Engineer: The target is a RelE/ParE family toxin from a Mucilaginibacter type II toxin-antitoxin system: MEYTVIFSARAVETYDLLFEQILARWGAKKAADFEARVYSLVDIIQQTPLIYQALTQDESLRRCVVHANCSFLYEVKGRNIEIHFFWDNRQEPLL

The starting minibinder is: NPTPEESIQNLLDFLAEMQEGIEAAEEDEEESEEVKRRMIDGYRDGYEIALSKLESFLARLAQ

Computed backbone of the complex, before any changes:
Amino acid sequence: MEYTVIFSARAVETYDLLFEQILARWGAKKAADFEARVYSLVDIIQQTPLIYQALTQDESLRRCVVHANCSFLYEVKGRNIEIHFFWDNRQEPLL
Amino acid sequence: NPTPEESIQNLLDFLAEMQEGIEAAEEDEEESEEVKRRMIDGYRDGYEIALSKLESFLARLAQ
């Protein structure tokens, strides 16, 4: 039994936004590290979909922390793992 | 695994986090309107997903 990971259009859009913000603010090495981390986490989720924090009792809706203030929301639906979107809460360093 | 009570609280916390993200993006004076729209659309999607789960929980309680 294998799971298929599906990135929604919103997930692609929000990932690209974060990647470009990291590239602009922190440079190519940090952007590459972010990309590598996301790929690693998605690979882990594909192998073990229920490994990261469940939000709900039915255990389908989950949050994966990429680093400090960056996360993505995903959902396990049958044999599909739907990655819904990425977000980053680094609005101000002092917040 | 979350209890039913923990699930409700997790969903409420997540809804609050999405709303905070929307408000912060709307108040951001340094980002272009296109970047803000893309951020807000993501937060809004997350909000609707979590709200749908919460509404299902509440509907079952009202039966």

Where do they meet?

Analyst: Every structure here is computed, and every verdict on binding rests on a prediction about the interface, not a measurement. Binder helix 1 runs along the target's Leu55 to Gln57 loop and reaches strand residues Leu73, Phe85 and Trp87. Helix 2 also lies against the strands, and meets Arg10 and Leu17 on a target helix.

Engineer: How does the binder fare with Val35Glu + Gly46Ile + Lys53Arg?

Analyst: It underperforms the start in silico. Glu35 still touches target Leu17, and Ile46 adds bulk against target Leu73, His84 and Phe85. Arg53 keeps lysine's salt bridge to target Glu75 but loses Asp58 and Ser60. Crowding or lost polar contacts could be responsible.

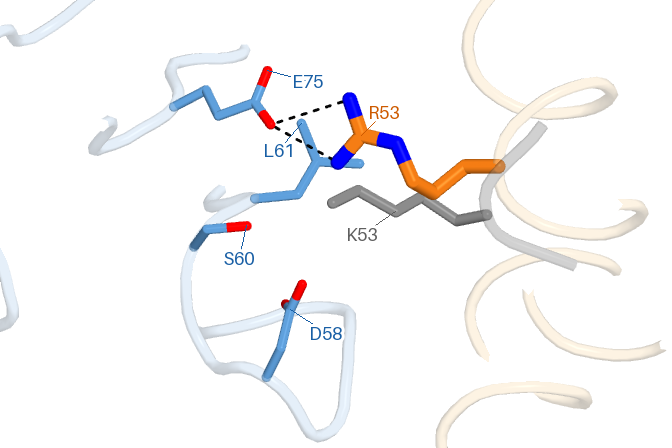
Lys53Arg beside target Asp58, Ser60 and Glu75, with the old side chain gray, the new orange and target residues blue. Throughout, dashed lines are the polar contacts of just the one model drawn; the discussion ignores those that don't recur across predictions.

Engineer: What about Asp41Ala?

Analyst: This outperforms the start in silico and becomes the incumbent, the design that further steps build on. Both side chains rest against target Arg10, so contacts don't explain it. Alanine's preference for helices may steady helix 2.

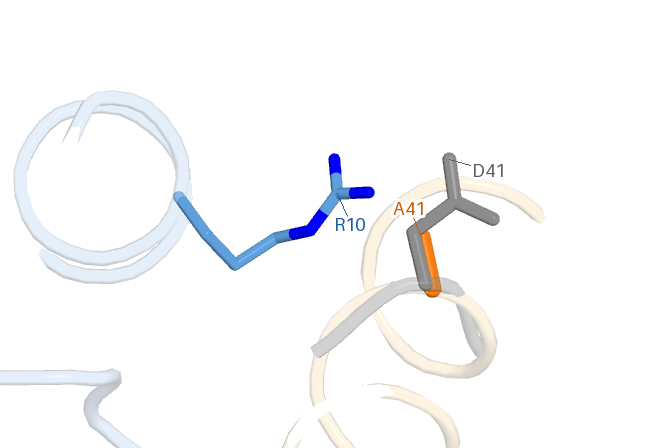
Asp41Ala beside target Arg10.

Engineer: And Arg38Asn + Gly42Asp?

Analyst: The pair underperforms badly in silico, with no reliable bound arrangement. Arg38 ordinarily lies against target Glu13 and Leu17, while Gly42 grazes target Arg10, Thr14 and Phe85. Aspartate may not fit there, though shortening residue 38 could also matter.

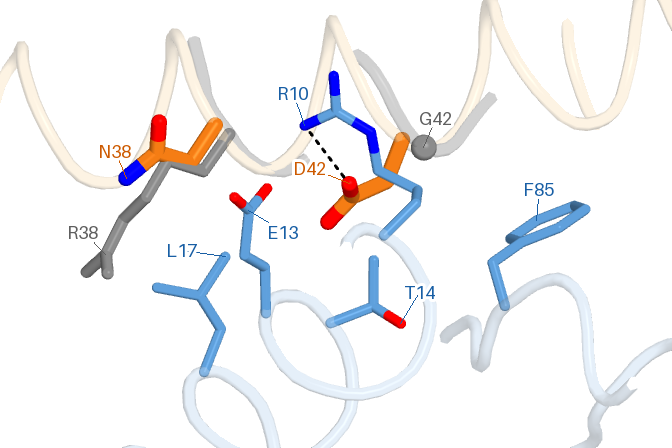
Arg38Asn + Gly42Asp with target Arg10, Glu13, Thr14, Leu17 and Phe85.

Engineer: What comes of Ala25Thr + Met39Phe + Tyr43Phe?

Analyst: In silico it outperforms the incumbent, so all three carry forward. Where methionine only brushes the target helix, Phe39 settles against its Leu17, Leu18 and Gln21. Phe43 stays on target Trp87, Thr25 skims target Gln91, and binder Glu31 gains a salt bridge to target Arg25. Fuller nonpolar packing may help, but no mutation is isolated.

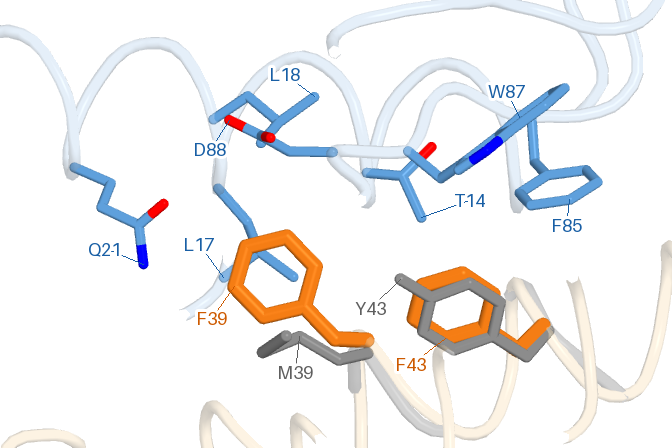
Met39Phe + Tyr43Phe with target Leu17, Leu18, Gln21 and Trp87.

Engineer: What does Asp28Asn do?

Analyst: It roughly ties in silico and isn't kept. This binder loop residue trades a salt bridge with target Arg25 for a faint touch on Gln91, suggesting the bridge is dispensable.

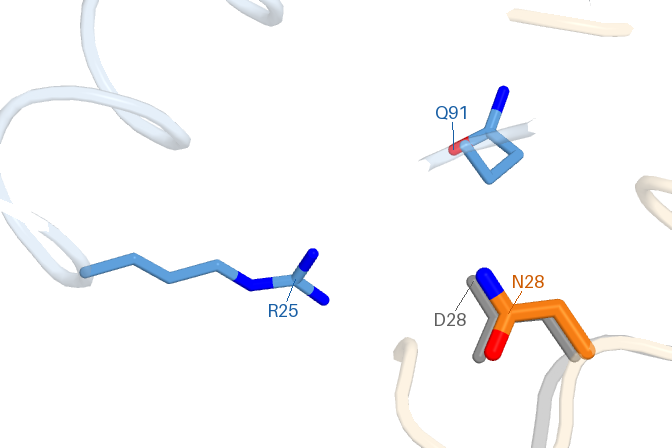
Asp28Asn near target Arg25 and Gln91.

Engineer: And Ser7Thr + Asp28Asn + Glu31Leu?

Analyst: About level in silico, so the incumbent stays. Like serine, Thr7 contacts target Thr56 and hydrogen-bonds to the Gln57 backbone. Both binder loop salt bridges to target Arg25 vanish, so they seem minor, unless new contacts elsewhere compensate.

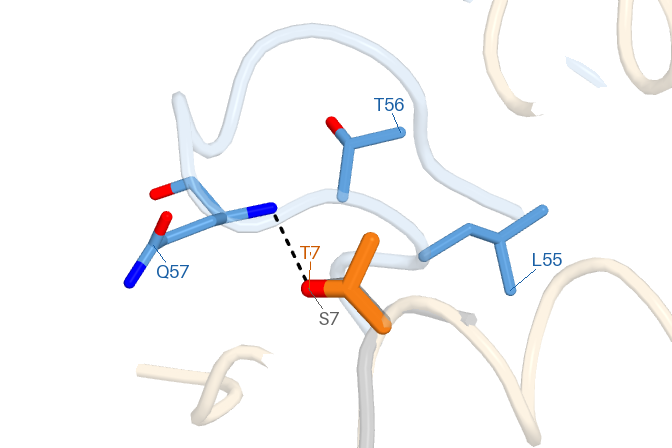
Ser7Thr beside target Leu55, Thr56 and Gln57.

Engineer: How about Glu30Ser?

Analyst: It makes little difference in silico and is set aside. Serine hydrogen-bonds to target Arg25 where glutamate has no lasting partner, but that bond apparently adds little.

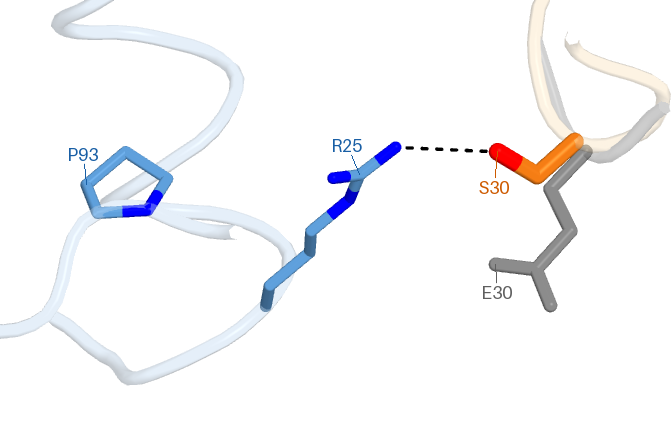
Glu30Ser near target Arg25 and Pro93.

Engineer: The next step is Glu17Phe + Glu30Asp.

Analyst: That underperforms in silico. Glu17, on helix 1, forms a salt bridge with target Arg63 and hydrogen bonds with target Trp87 and Asn89. Phenylalanine can make neither kind of bond and merely grazes Asn89. Residue 30 stays unengaged, and binder Glu31 loses target Arg25. Losing Glu17's polar network is the likelier cause.

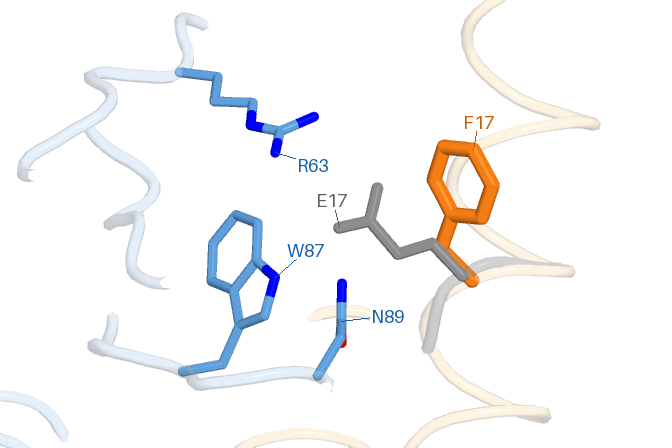
Glu17Phe with target Arg63, Trp87 and Asn89.

Engineer: What happens with Gly42Leu?

Analyst: It underperforms by a wide margin in silico. Leucine presses on target Thr14, which glycine hardly reaches, while binder Glu31, Val35 and Arg38 lose contacts along that target helix. A side chain here probably wedges the helices apart, which would also fit the step containing Gly42Asp.

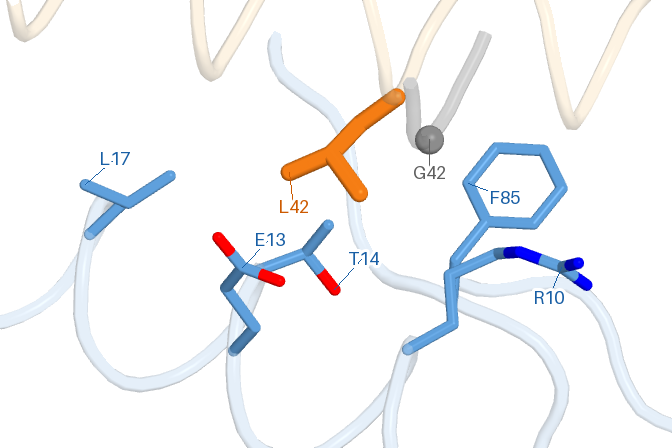
Gly42Leu among target Arg10, Glu13, Thr14, Leu17 and Phe85.

Engineer: And Ser7Thr + Phe57His?

Analyst: Together they outperform the incumbent in silico, and both are kept. Thr7 preserves serine's contacts with target Thr56 and Gln57, and binder His57 skims target Gln57 just as phenylalanine does. The contacts don't reveal why this helps, or which mutation matters.

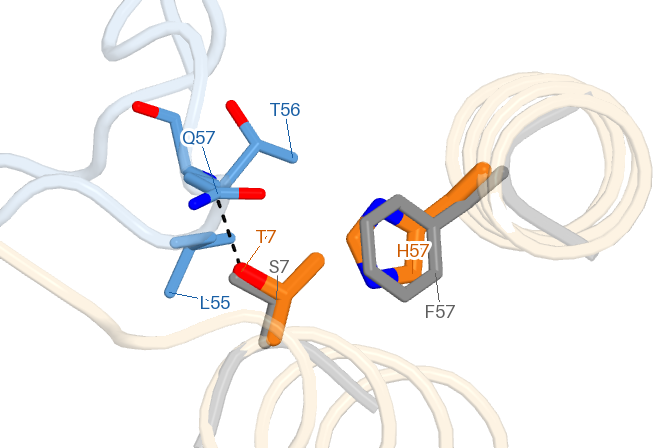
Ser7Thr + Phe57His beside target Leu55, Thr56 and Gln57.

Engineer: What about Leu11Phe + Phe43Tyr + Lys53Arg?

Analyst: In silico, this underperforms heavily. Residues 11 and 43 keep their target partners, Thr56 and Trp87, but binder Pro2 and Asn10 lose contacts with the target loop, perhaps displaced by the larger Phe11. Arg53 retains target Glu75, loses Ser60 and Leu61, and approaches the target's similarly charged Lys77. Either disturbance could contribute.

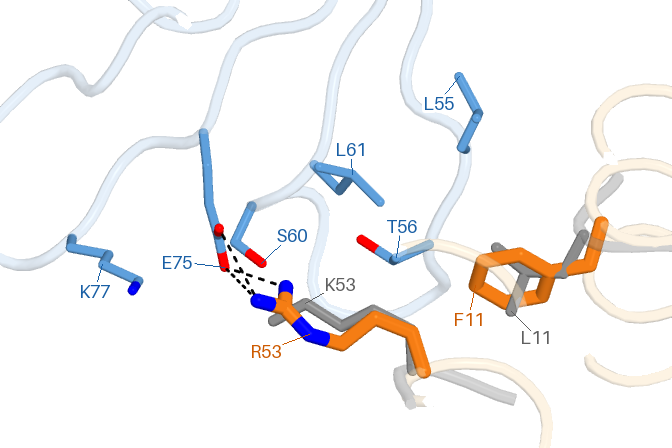
Leu11Phe + Lys53Arg with target Thr56, Ser60, Glu75 and Lys77.

Engineer: How does Phe14His + Phe43Val + Asp45Asn fare?

Analyst: It greatly underperforms in silico and cannot be placed with confidence. In the incumbent, Phe14 covers target Leu55, Leu73 and Trp87, Phe43 also meets Trp87, and Asp45 pairs with target Arg10. Smaller or more polar replacements plausibly weaken that hydrophobic cover.

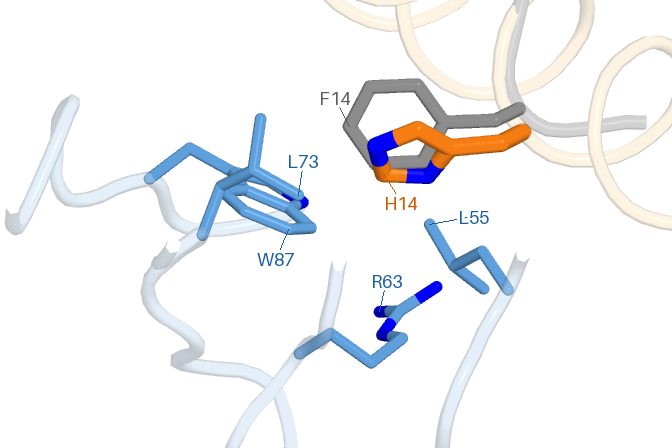
Phe14His overlaid on the incumbent's pose, with target Leu55, Leu73 and Trp87.

Engineer: And Pro4Ser + Gly46Lys + Ile49Gln?

Analyst: The trio underperforms severely in silico, leaving the docking uncertain. Pro4 normally touches target Gln57, Gly46 sits over target Leu73 and Phe85, and Ile49 nestles against target Leu61, Leu73 and His84. Burying lysine and glutamine on that largely nonpolar surface is probably costly.

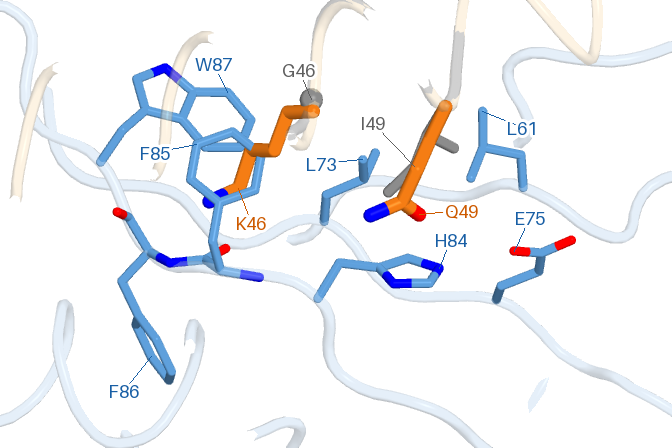
Gly46Lys + Ile49Gln overlaid on the incumbent's pose, with target Leu61, Leu73, His84 and Phe85.

Engineer: What does Ile49Ala do?

Analyst: It underperforms sharply in silico. Alanine scarcely reaches target Leu61 and Leu73 and loses His84, while some helix 1 contacts slip too. Since alanine is also nonpolar, isoleucine's bulk appears to matter.

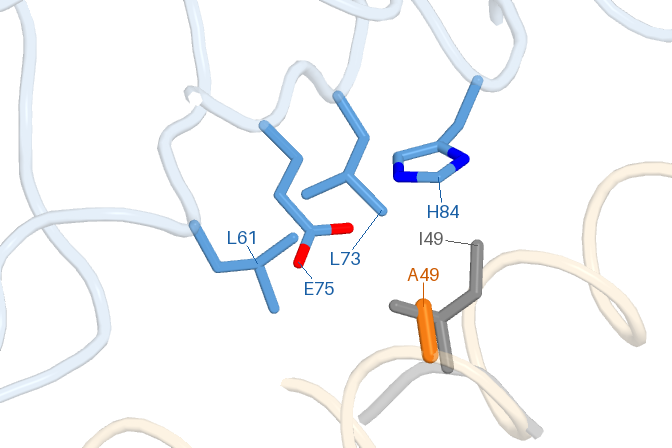
Ile49Ala facing target Leu61, Leu73 and His84.

Engineer: And Phe39Val?

Analyst: In silico it about matches the incumbent, which stays. Valine gives up packing against target Leu17, Leu18 and Arg90 for a light touch on Leu17, and binder Glu31 loses target Gln21 and Arg25. That cautions against crediting Phe39 alone for the earlier gain.

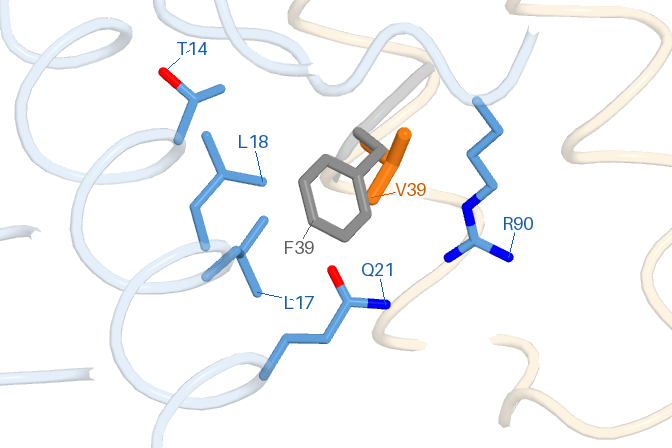
Phe39Val with target Leu17, Leu18, Gln21 and Arg90.

Engineer: What comes of Phe14Asn + Glu17Arg + Phe43His?

Analyst: It underperforms drastically in silico, yielding no dependable complex. All three original residues touch target Trp87. Polar replacements for the two phenylalanines likely erode that packing, and Arg17 would put a positive charge where glutamate pairs with target Arg63.

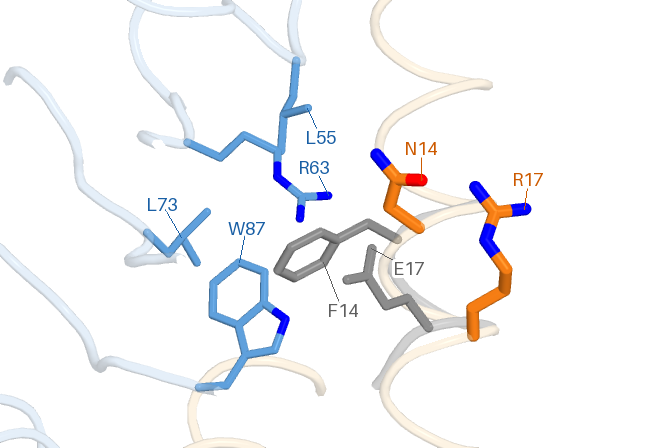
Phe14Asn + Glu17Arg overlaid on the incumbent's pose, with target Leu55, Arg63, Leu73 and Trp87.

Engineer: The next step is Glu17Met + Asp28Asn + Gly46Leu.

Analyst: That underperforms by a long way in silico. Met17 still touches target Trp87 but forfeits the hydrogen bond to it and the Arg63 salt bridge. Asn28 loses a slight contact with target Arg90. Leu46 pushes against target Leu73, Phe85 and Trp87, so crowding may compound the polar losses.

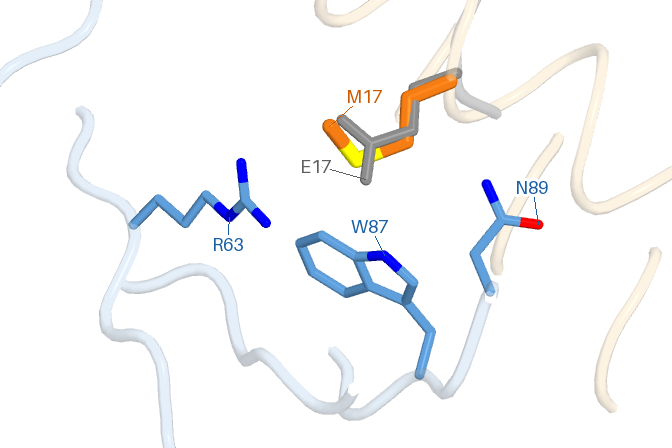
Glu17Met beside target Arg63, Trp87 and Asn89.

Engineer: How about Glu31Tyr + Val35Thr + Asp45Ala?

Analyst: The result is essentially even in silico, and none is kept. Tyr31 and Ala45 still touch target Arg25 and Arg10, respectively, without salt bridges, and Thr35 loosens from target Leu17. Binder Arg38 switches from target Glu13 to Glu20. Charge pairing along this target helix looks adaptable.

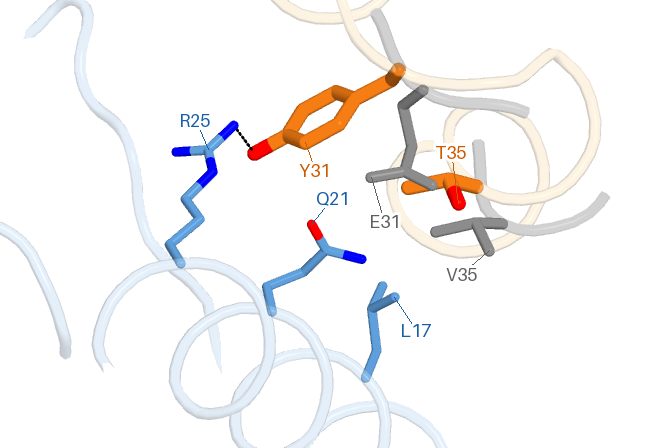
Glu31Tyr + Val35Thr with target Leu17, Gln21 and Arg25.

Engineer: And Met18Lys + Arg38Ile + Ile49Val?

Analyst: In silico it underperforms steeply, with no trustworthy placement. Lysine brings charge to where Met18 contacts target Phe85 and Trp87, Ile38 cannot keep arginine's salt bridge to target Glu13, and Val49 offers less bulk to target Leu61, Leu73 and His84. Their shares can't be separated.

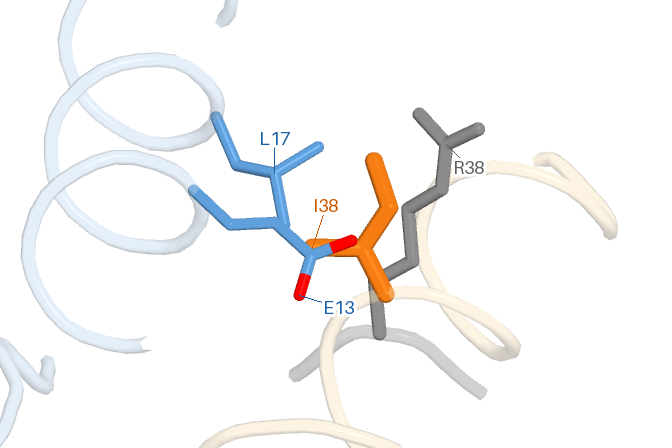
Arg38Ile overlaid on the incumbent's pose, with target Glu13 and Leu17.

Engineer: Which design is best overall?

Analyst: The one carrying Ser7Thr + Ala25Thr + Met39Phe + Asp41Ala + Tyr43Phe + Phe57His. It far outperforms the start in silico, with a confidently predicted interface. Its sequence is: NPTPEETIQNLLDFLAEMQEGIEATEEDEEESEEVKRRFIAGFRDGYEIALSKLESHLARLAQ

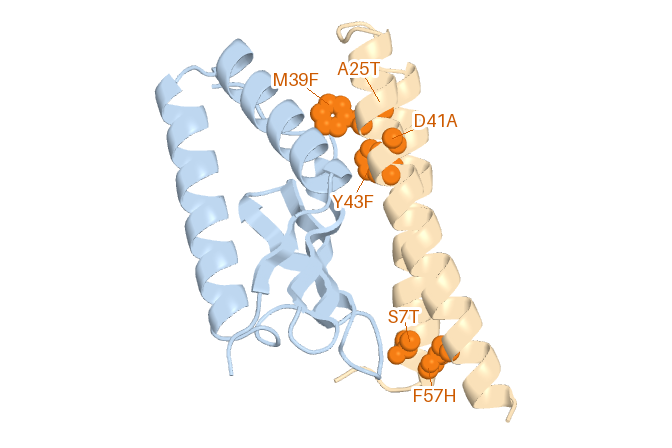
The final complex, with the target pale blue, the binder pale orange and side chains that differ from the start as orange spheres.

Engineer: So what does this target want from a binder?

Analyst: The predictions favor hydrophobic cover over target Leu55, Leu61, Leu73, Phe85 and Trp87, supplied by binder Phe14, Met18, Phe43 and Ile49. Of these, only Ile49 is tested alone, and it appears to need its bulk. Around that patch, they favor binder Glu17 facing target Arg63 and Trp87, and Lys53 facing target Glu75 and Ser60, though that evidence comes from combined mutations. Binder Thr7 and Asn10 hydrogen-bond to the target loop's backbone, and alanine is preferred to aspartate at binder position 41.

They also favor keeping binder Gly42, and probably Gly46, where helix 2 seems to have little room. They disfavor bulk at those glycines, polar or charged residues over the hydrophobic patch, and removing Glu17's acid. Binder positions 28, 30, 31, 35, 39 and 45 look more forgiving, and an extra contact does not by itself mean stronger predicted binding.